# Fitting a nanobody to a DUF7668 protein

An arginine sits in a short loop on this target, beside a glutamate and between strands rich in hydrophobic residues. Together with neighbouring helices, they form the site our nanobody (VHH) addresses. The target is a DUF7668 domain-containing protein from Pseudonocardiaceae, and the sequence may cover just one domain of it. Every structure and outcome here is a computer prediction, not a laboratory measurement.

Target: MIPPEAVNAVQGAVALLADGDYTALQNLTQGRRFSADEIATAVREYGHKLVWPPAEALHDPDVPATERMVDGRRHIEVEFRLWTEDEGQSKFTITLILTEVLERVFGVEIATLGPA

Starting nanobody: QVQLVESGGGLVQAGGSLRLSCAASGRTESIYSMGWFRQAPGKEREFVAVVNWITGSTDYAHSVKGRFTISRDNAKNTVYLQMNSLKPEDTAVYYCAVAIQPSPGYLKAYWGQGTQVTVSS

Structure prediction before any mutation:
Amino acid sequence: MIPPEAVNAVQGAVALLADGDYTALQNLTQGRRFSADEIATAVREYGHKLVWPPAEALHDPDVPATERMVDGRRHIEVEFRLWTEDEGQSKFTITLILTEVLERVFGVEIATLGPA
Amino acid sequence: QVQLVESGGGLVQAGGSLRLSCAASGRTESIYSMGWFRQAPGKEREFVAVVNWITGSTDYAHSVKGRFTISRDNAKNTVYLQMNSLKPEDTAVYYCAVAIQPSPGYLKAYWGQGTQVTVSS
Repeated sequence: MIPPEAVNAVQGAVALLADGDYTALQNLTQGRRFSADEIATAVREYGHKLVWPPAEALHDPDVPATERMVDGRRHIEVEFRLWTEDEGQSKFTITLILTEVLERVFGVEIATLGPA
Repeated sequence: QVQLVESGGGLVQAGGSLRLSCAASGRTESIYSMGWFRQAPGKEREFVAVVNWITGSTDYAHSVKGRFTISRDNAKNTVYLQMNSLKPEDTAVYYCAVAIQPSPGYLKAYWGQGTQVTVSS
């Protein structure tokens, strides 16, 4: 389950991806691991139109979310199945690493992006 | 370096409203988020509200949800906190904070000097 305080960070990243705003997503993650072009390529290769997840998907207790401390900072790793227009919940998965830098302020990195 | 200038604090009666402002200046090209924290006498500093500068997403402490609204002006690198239905327990020094992303995977926080908000019954 995504911790409630991290839901907005996950939603923000997923919304940018679904909207095709790969430059903003690259800015959110500073191009760490994935450039805007690499993100666009991964989406295109999957070949289905991404959509915003329904609100209940962000609160689904079955979403894998693991927490650890790294260098004194809280890290939350979330594996989120993306939603497409024709599949609904798809096998196209984004893994995000969220780093809490202040209470409720998370840095975002994409660890992996692709079909599970 | 980033400097934060808060304004808008003061004395107000319970049920009243105040609007806080915080303007960031200096190296502001990489603002990641801006927000508000508060510290009452004898208590630890606590989260109030935040806005992500890239997504526009907002978040609030449970104690202020529905009463306070955070907003931003990206062109002015300014964040606002509209505080409505103020209660005596909202009395605190309110601090602006900014998270700057100077390099990939690295965020650094800067704090303002604080502005006093006092809510009288």

Numbering is sequential along each chain, with no antibody scheme. That arginine is target Arg104, and it starts in a salt bridge with binder Asp59. Each trial makes its swaps in the running best, initially the starting nanobody, and is compared with it.

## Trial 1: p.Asp59Trp/p.Leu107Asn

Problem: Binder Asp59 in CDR2 pairs with target Arg104, while Leu107 in CDR3 rests on target Val101. What do tryptophan and asparagine do in their places?

Solution: The variant is predicted to bind far worse, with no reliable pose. Losing the charge pair or the hydrophobic contact could each contribute.

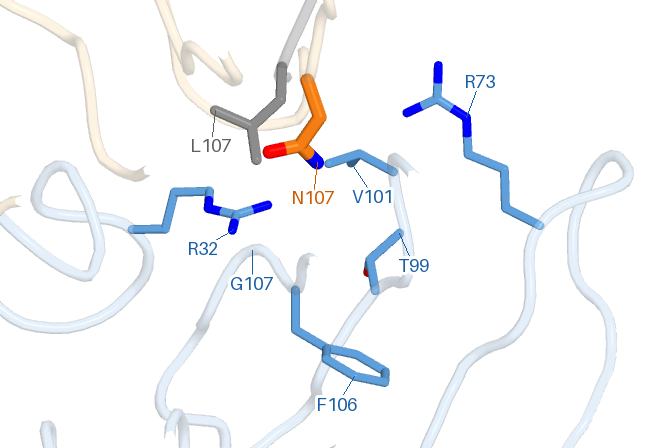
The p.Leu107Asn swap near target Arg73 and Val101, with the old side chain gray, the new one orange and target residues blue. The close-ups each come from a single predicted structure, whose polar contacts are dashed; the text goes by what most predictions agree on, which may be fewer bonds.

## Trial 2: p.Tyr32Arg/p.Asp59Phe

Problem: Binder Tyr32 in CDR1 lies against target Leu28, Phe106 and Gly107 and hydrogen-bonds to the Phe106 backbone. What if it becomes arginine while Arg104's partner, Asp59, becomes phenylalanine?

Solution: Computed binding goes down sharply, and the nanobody's placement becomes uncertain. A charge enters largely nonpolar surroundings as the salt bridge disappears, so either swap may be responsible.

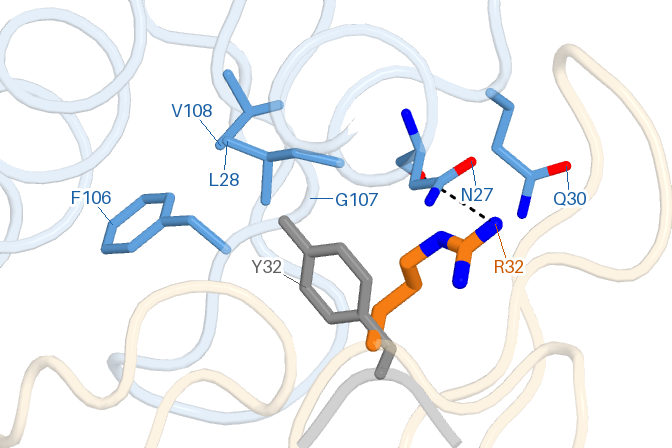
The p.Tyr32Arg swap among target Leu28, Phe106 and Gly107.

## Trial 3: p.Tyr32His

Problem: How does the smaller, more polar ring of histidine compare with binder Tyr32 against target Leu28, Phe106 and Gly107?

Solution: Computed binding is about level, and the running best stays. His32 keeps the hydrogen bond to the Phe106 backbone but gives up the packing, and binder Phe47 loses its backbone bond to target Glu103. Binder Tyr106 gains contact with target Arg73, His75 and Thr99, which may compensate.

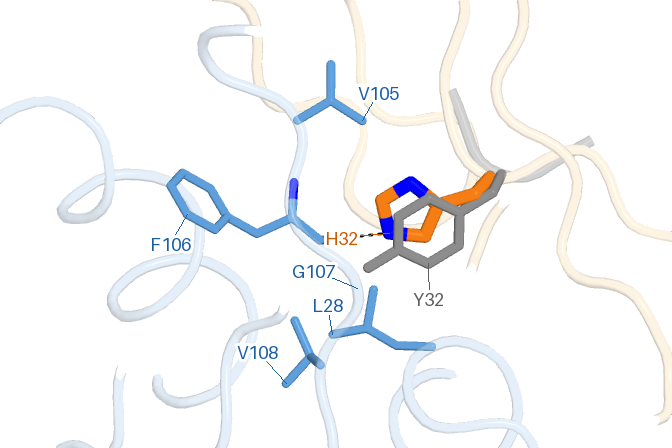
The p.Tyr32His swap beside target Leu28 and Phe106.

## Trial 4: p.Ser33Arg

Problem: Binder Ser33 in CDR1 only grazes target Val105. What happens with a long arginine here?

Solution: The modelled interface deteriorates severely, leaving no dependable pose. A large cation probably fits poorly beside hydrophobic Val105, with the target's own Arg104 nearby.

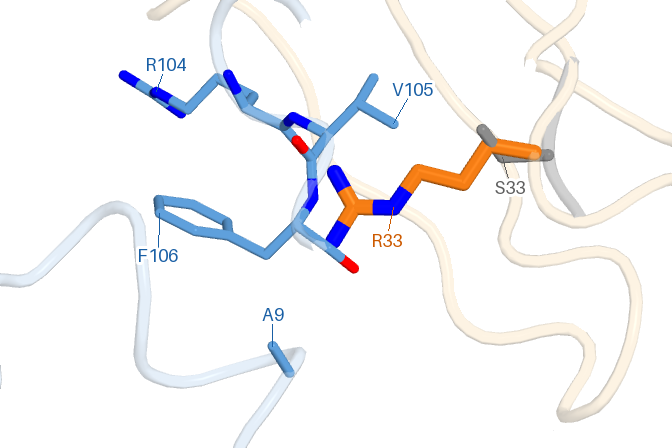
The p.Ser33Arg variant laid onto the earlier design's pose, near target Arg104, Val105 and Phe106.

## Trial 5: p.Ile54Phe

Problem: Binder Ile54 in CDR2 nestles against Ala24, Asn27 and Leu28 on a target helix. How does phenylalanine fare there?

Solution: It is predicted to bind worse. Phe54 keeps Asn27 and Leu28 but misses Ala24, and binder Phe47's backbone bond to target Glu103 goes. A flat ring seems to match this surface less well than a branched chain.

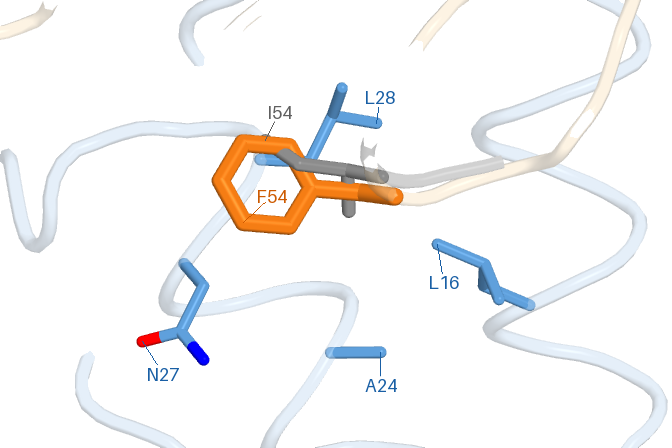
The p.Ile54Phe swap against target Ala24, Asn27 and Leu28.

## Trial 6: p.Ile54Asp/p.Pro104Gln

Problem: Binder Ile54 covers target Ala24, Asn27 and Leu28, and Pro104 in CDR3 brushes target Gln30 and Arg32. What follows from aspartate and glutamine, respectively?

Solution: Computed binding goes down steeply, and no convincing arrangement emerges. Burying a carboxylate against Leu28 is likely costly, though removing proline may also loosen CDR3.

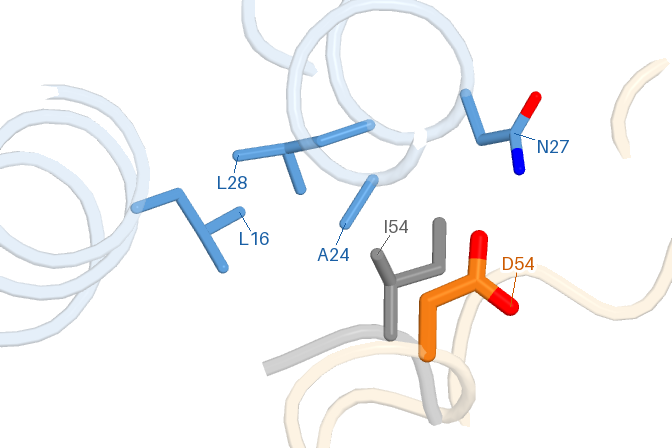
The p.Ile54Asp swap near target Ala24, Asn27 and Leu28.

## Trial 7: p.Ser103Gly/p.Tyr106Asp

Problem: Binder Ser103 and Tyr106, both in CDR3, make only glancing contact with target Gln30. What do glycine and aspartate change?

Solution: The modelled interface improves, and both swaps enter the running best. Both residues still skim Gln30, and Asp106 also edges up to target Arg73, while binder Phe47's backbone bond to target Glu103 is lost. Attraction to Arg73 or a freer loop might help, but such light contacts do not settle it.

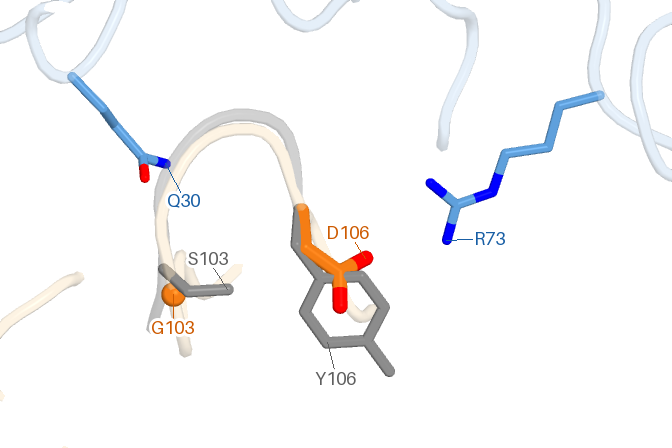
The p.Tyr106Asp and p.Ser103Gly swaps near target Gln30 and Arg73.

## Trial 8: p.Ile54Pro/p.Asp59Gln

Problem: Binder Ile54 meets the target helix at Ala24, Asn27 and Leu28, and Asp59 pairs with target Arg104. How do proline and glutamine serve instead?

Solution: This pair is predicted to bind much worse and yields no trustworthy pose. Proline may distort CDR2, and neutral glutamine cannot form a salt bridge.

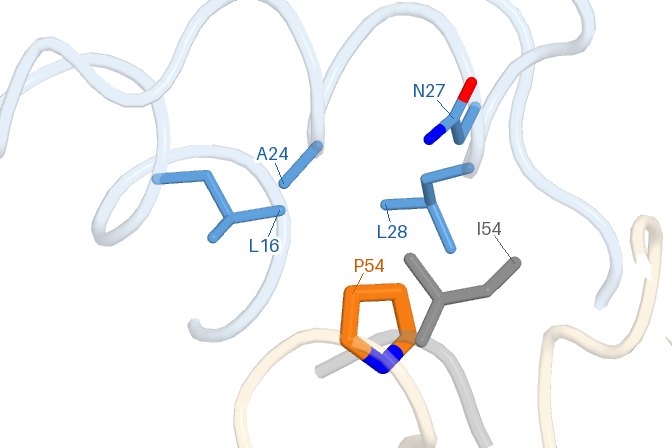
The p.Ile54Pro swap beside target Ala24, Asn27 and Leu28.

## Trial 9: p.Tyr32Lys/p.Ala109Leu

Problem: Binder Tyr32 contacts target Leu28, Phe106 and Gly107, and Ala109 in CDR3 touches target Leu102. What happens with lysine at the former and leucine at the latter?

Solution: The modelled interface deteriorates greatly, and the pose is unresolved. Lysine may suit the nonpolar patch poorly, or leucine may crowd Leu102.

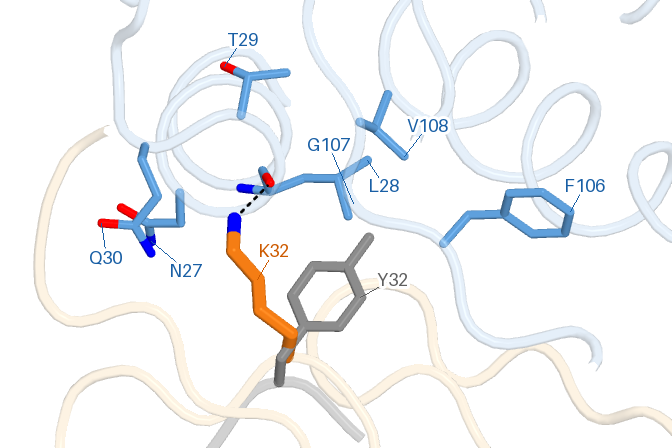
The p.Tyr32Lys swap among target Leu28, Phe106 and Gly107.

## Trial 10: p.Ile54Leu

Problem: Leucine is an isomer of isoleucine. What does it do in place of binder Ile54, against target Ala24, Asn27 and Leu28?

Solution: Computed binding goes down a long way. Like phenylalanine, leucine keeps Asn27 and Leu28 but misses Ala24. Binder Thr55 also leaves target Leu28, and binder Gln101 loses its hydrogen bond to target Gln30, although binder Pro104 settles against target Arg32. Isoleucine's branch close to the backbone seems to matter, beyond hydrophobicity alone.

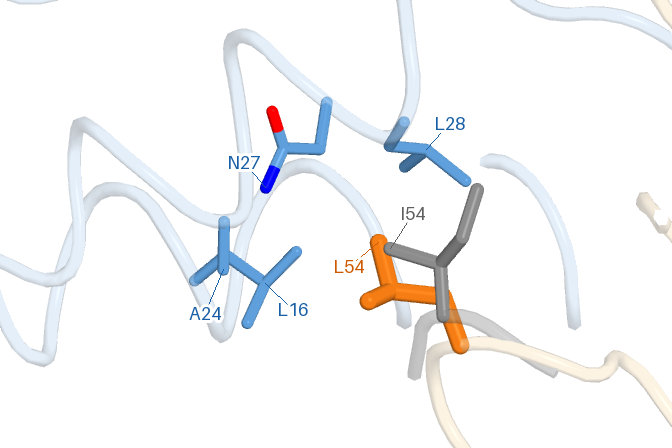
The p.Ile54Leu swap against target Ala24, Asn27 and Leu28.

## Trial 11: p.Asn52Asp/p.Ile54Thr

Problem: In CDR2, binder Asn52 just reaches target Leu28, and Ile54 spans Ala24, Asn27 and Leu28. What comes of aspartate and threonine?

Solution: The variant is predicted to bind far worse, with no clear placement. Threonine branches like isoleucine but is smaller and polar, and aspartate adds charge near Leu28. Either could hurt.

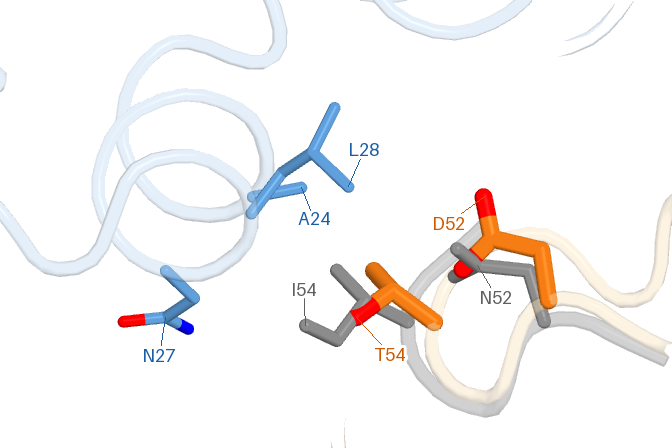
The p.Ile54Thr and p.Asn52Asp swaps near target Ala24, Asn27 and Leu28.

## Trial 12: p.Asp59Thr

Problem: Binder Asp59 forms the salt bridge to target Arg104. What is the effect of threonine alone?

Solution: The modelled interface deteriorates heavily. Thr59 hydrogen-bonds to target Asn8 instead, while binder Tyr32 stops packing against target Phe106 and gains a bond to the Val108 backbone. This lone swap suggests that the charge pair is important, consistent with the earlier variants lacking Asp59.

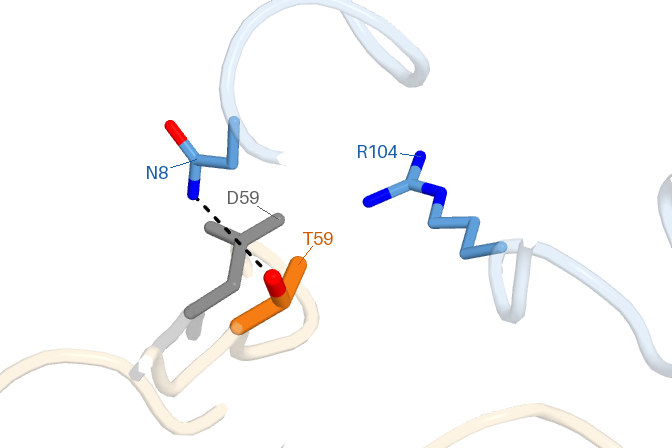
The p.Asp59Thr swap with target Asn8 and Arg104.

## Trial 13: p.Thr55Trp/p.Asp59Thr

Problem: Binder Thr55 in CDR2 lies against target Leu16 and Leu28. What if it becomes tryptophan while Arg104's partner, Asp59, becomes threonine?

Solution: Computed binding again goes down sharply, now without a credible pose. Tryptophan may be too bulky between the helices, but p.Asp59Thr is already costly by itself.

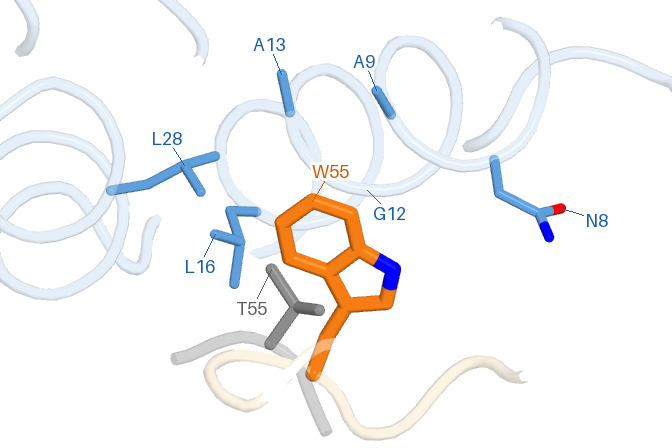
The p.Thr55Trp swap near target Gly12, Leu16 and Leu28.

## Trial 14: p.Ile54Leu/p.Ser57Thr

Problem: Binder Ile54 contacts target Ala24, Asn27 and Leu28, and Ser57 in CDR2 grazes target Asn8. How do leucine and threonine behave together?

Solution: They are predicted to bind much worse. Thr57 presses against Asn8, and binder Phe47 regains its backbone bond to target Glu103. Leu54 still misses Ala24, however, and probably accounts for the drop.

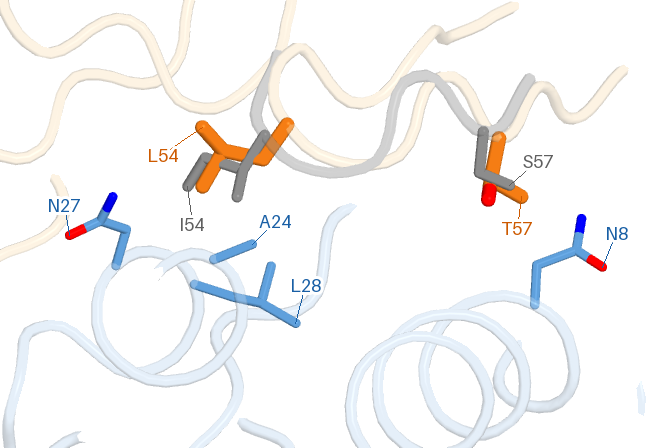
The p.Ile54Leu and p.Ser57Thr swaps with target Asn8, Ala24, Asn27 and Leu28.

## Trial 15: p.Ala99Leu

Problem: Binder Ala99 in CDR3 has only faint contact with target Val105. What does the larger leucine do?

Solution: Computed binding goes up, and Leu99 joins the running best. It reaches target Val101, Leu102 and Val105, probably filling a hydrophobic gap. Binder Tyr32 trades its Phe106 contacts for hydrogen bonds to the target backbone at Leu28 and Val108. Binder Phe47 recovers its backbone bond to Glu103, while Gln101 loses its hydrogen bond to Gln30.

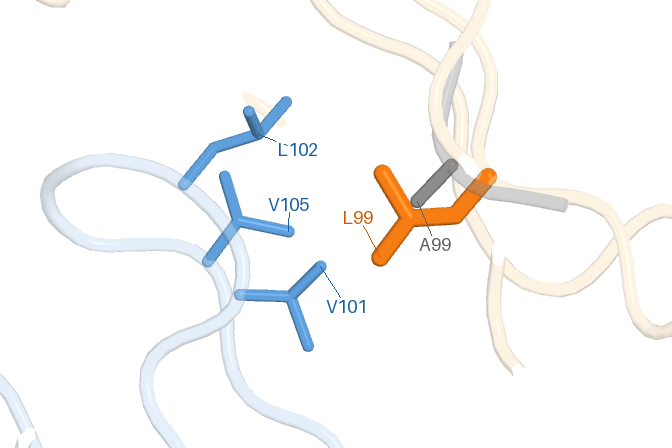
The p.Ala99Leu swap among target Val101, Leu102 and Val105.

## Trial 16: p.Tyr32Val/p.Ile54Phe

Problem: Binder Tyr32 now bonds to the target backbone at Leu28 and Val108 and lies against Leu28 and Gly107. Ile54 still covers Ala24, Asn27 and Leu28. What do valine and phenylalanine bring?

Solution: The modelled interface deteriorates markedly. Val32 merely brushes Leu28 and Phe106, and Phe54 misses Ala24. Binder Phe47, Thr55 and Leu99 each lose some packing, despite new CDR3 contacts with target Arg32, Arg73 and Thr99. Phe54 is unfavorable alone, and short valine may add to the loss.

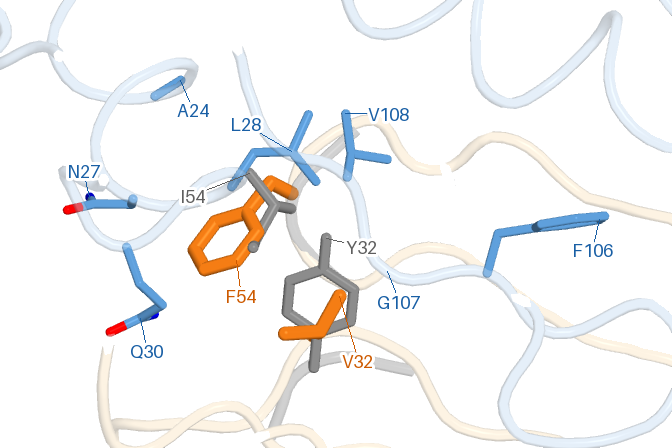
The p.Tyr32Val and p.Ile54Phe swaps around target Ala24, Leu28 and Phe106.

## Trial 17: p.Leu99Ala/p.Gly103Ser

Problem: Binder Leu99 sits against target Val101, Leu102 and Val105, while Gly103 has no lasting target contact. What happens when both revert?

Solution: The variant is predicted to bind worse. Ala99 only skims Val105, and Ser103 makes no consistent contact. Binder Tyr32 returns to target Phe106, and Phe47 loses Val105. Reopening the hydrophobic gap is the likeliest cause, given trial 15.

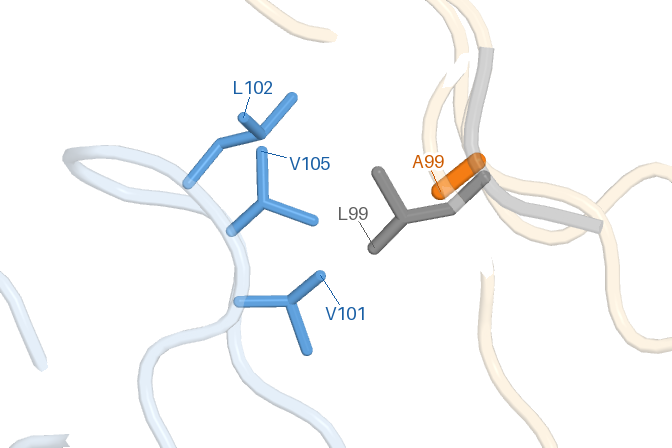
The p.Leu99Ala swap beside target Val101, Leu102 and Val105.

## Trial 18: p.Tyr32Phe/p.Leu107Pro

Problem: Binder Tyr32 hydrogen-bonds to the target backbone at Leu28 and Val108, and Leu107 now leans on target Gln30. How do phenylalanine and proline compare?

Solution: Computed binding goes down. Phe32 contacts Leu28, Phe106 and Gly107 without those hydrogen bonds, Pro107 rests on target Val101, and binder Phe47 loses target Val105. The missing hydroxyl may matter, since histidine kept a backbone bond and held level, but proline could equally be responsible.

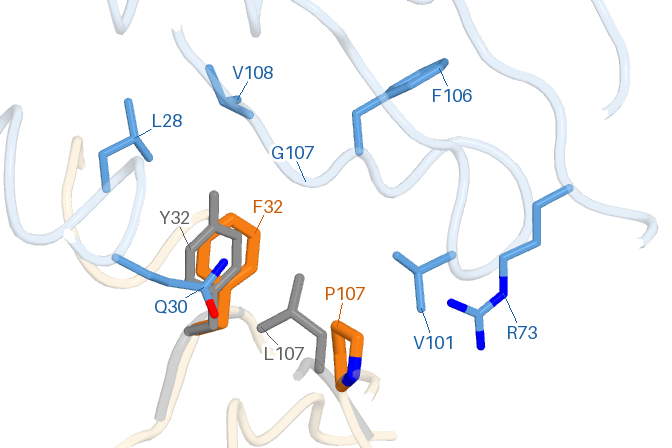
The p.Tyr32Phe and p.Leu107Pro swaps near target Leu28, Gln30, Val101 and Phe106.

## Trial 19: p.Ser57Gly/p.Lys108Arg

Problem: Binder Ser57 lightly touches target Asn8, and Lys108 in CDR3 has no persistent target contact. What difference do glycine and arginine make?

Solution: The modelled interface improves, and both swaps are carried forward. Neither new residue holds a contact with the target, so the contacts do not explain the gain.

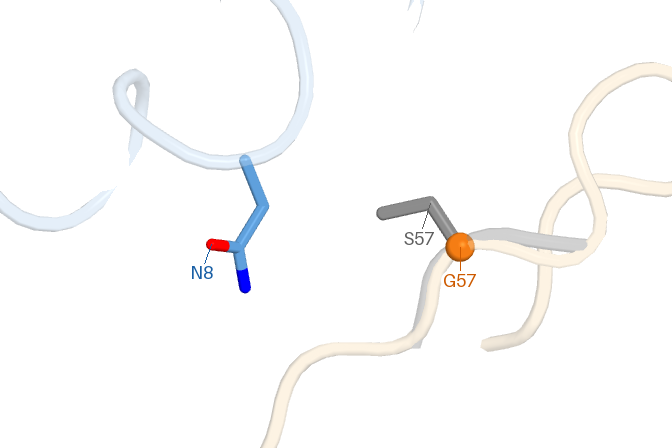
The p.Ser57Gly swap near target Asn8.

## The resulting nanobody

The overall best carries p.Ser57Gly/p.Ala99Leu/p.Ser103Gly/p.Tyr106Asp/p.Lys108Arg. It is predicted to bind far better than the start, with a confidently modelled interface.

Final nanobody: QVQLVESGGGLVQAGGSLRLSCAASGRTESIYSMGWFRQAPGKEREFVAVVNWITGGTDYAHSVKGRFTISRDNAKNTVYLQMNSLKPEDTAVYYCAVLIQPGPGDLRAYWGQGTQVTVSS

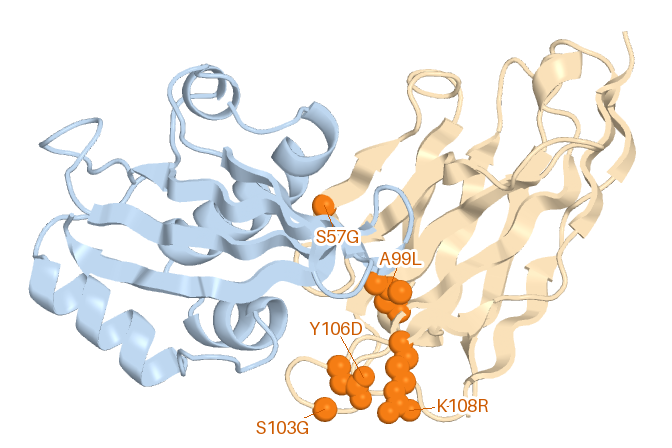
The whole final complex, with the target pale blue, the binder pale orange and side chains that differ from the start as orange spheres.

## What this target wants

The predictions favor hydrophobic cover for target Val101, Leu102 and Val105. Leucine at binder position 99 reaches across this patch, surrounded by Phe37, Phe47, Val50, Leu107, Ala109 and Trp111.

Beside it, they favor aspartate at binder position 59, facing target Arg104. Backbone hydrogen bonds flank this pair, linking binder Phe47, Thr58 and Tyr60 to target Glu103, Asn8 and Arg104, respectively.

Against the helix carrying target Ala24 and Leu28, they favor isoleucine at binder position 54, with Thr55 alongside. Binder position 32 appears to suit a ring that can hydrogen-bond to the target backbone, such as tyrosine or, in the starting design, histidine. Gly57, Gly103, Asp106 and Arg108 are worth keeping, though they arrived in pairs and their individual roles are unclear.

The predictions argue against removing the charge at binder position 59, replacing Ile54 even with leucine, or putting arginine at 33. Long cations at 32 also look risky, although they were tried only alongside other swaps.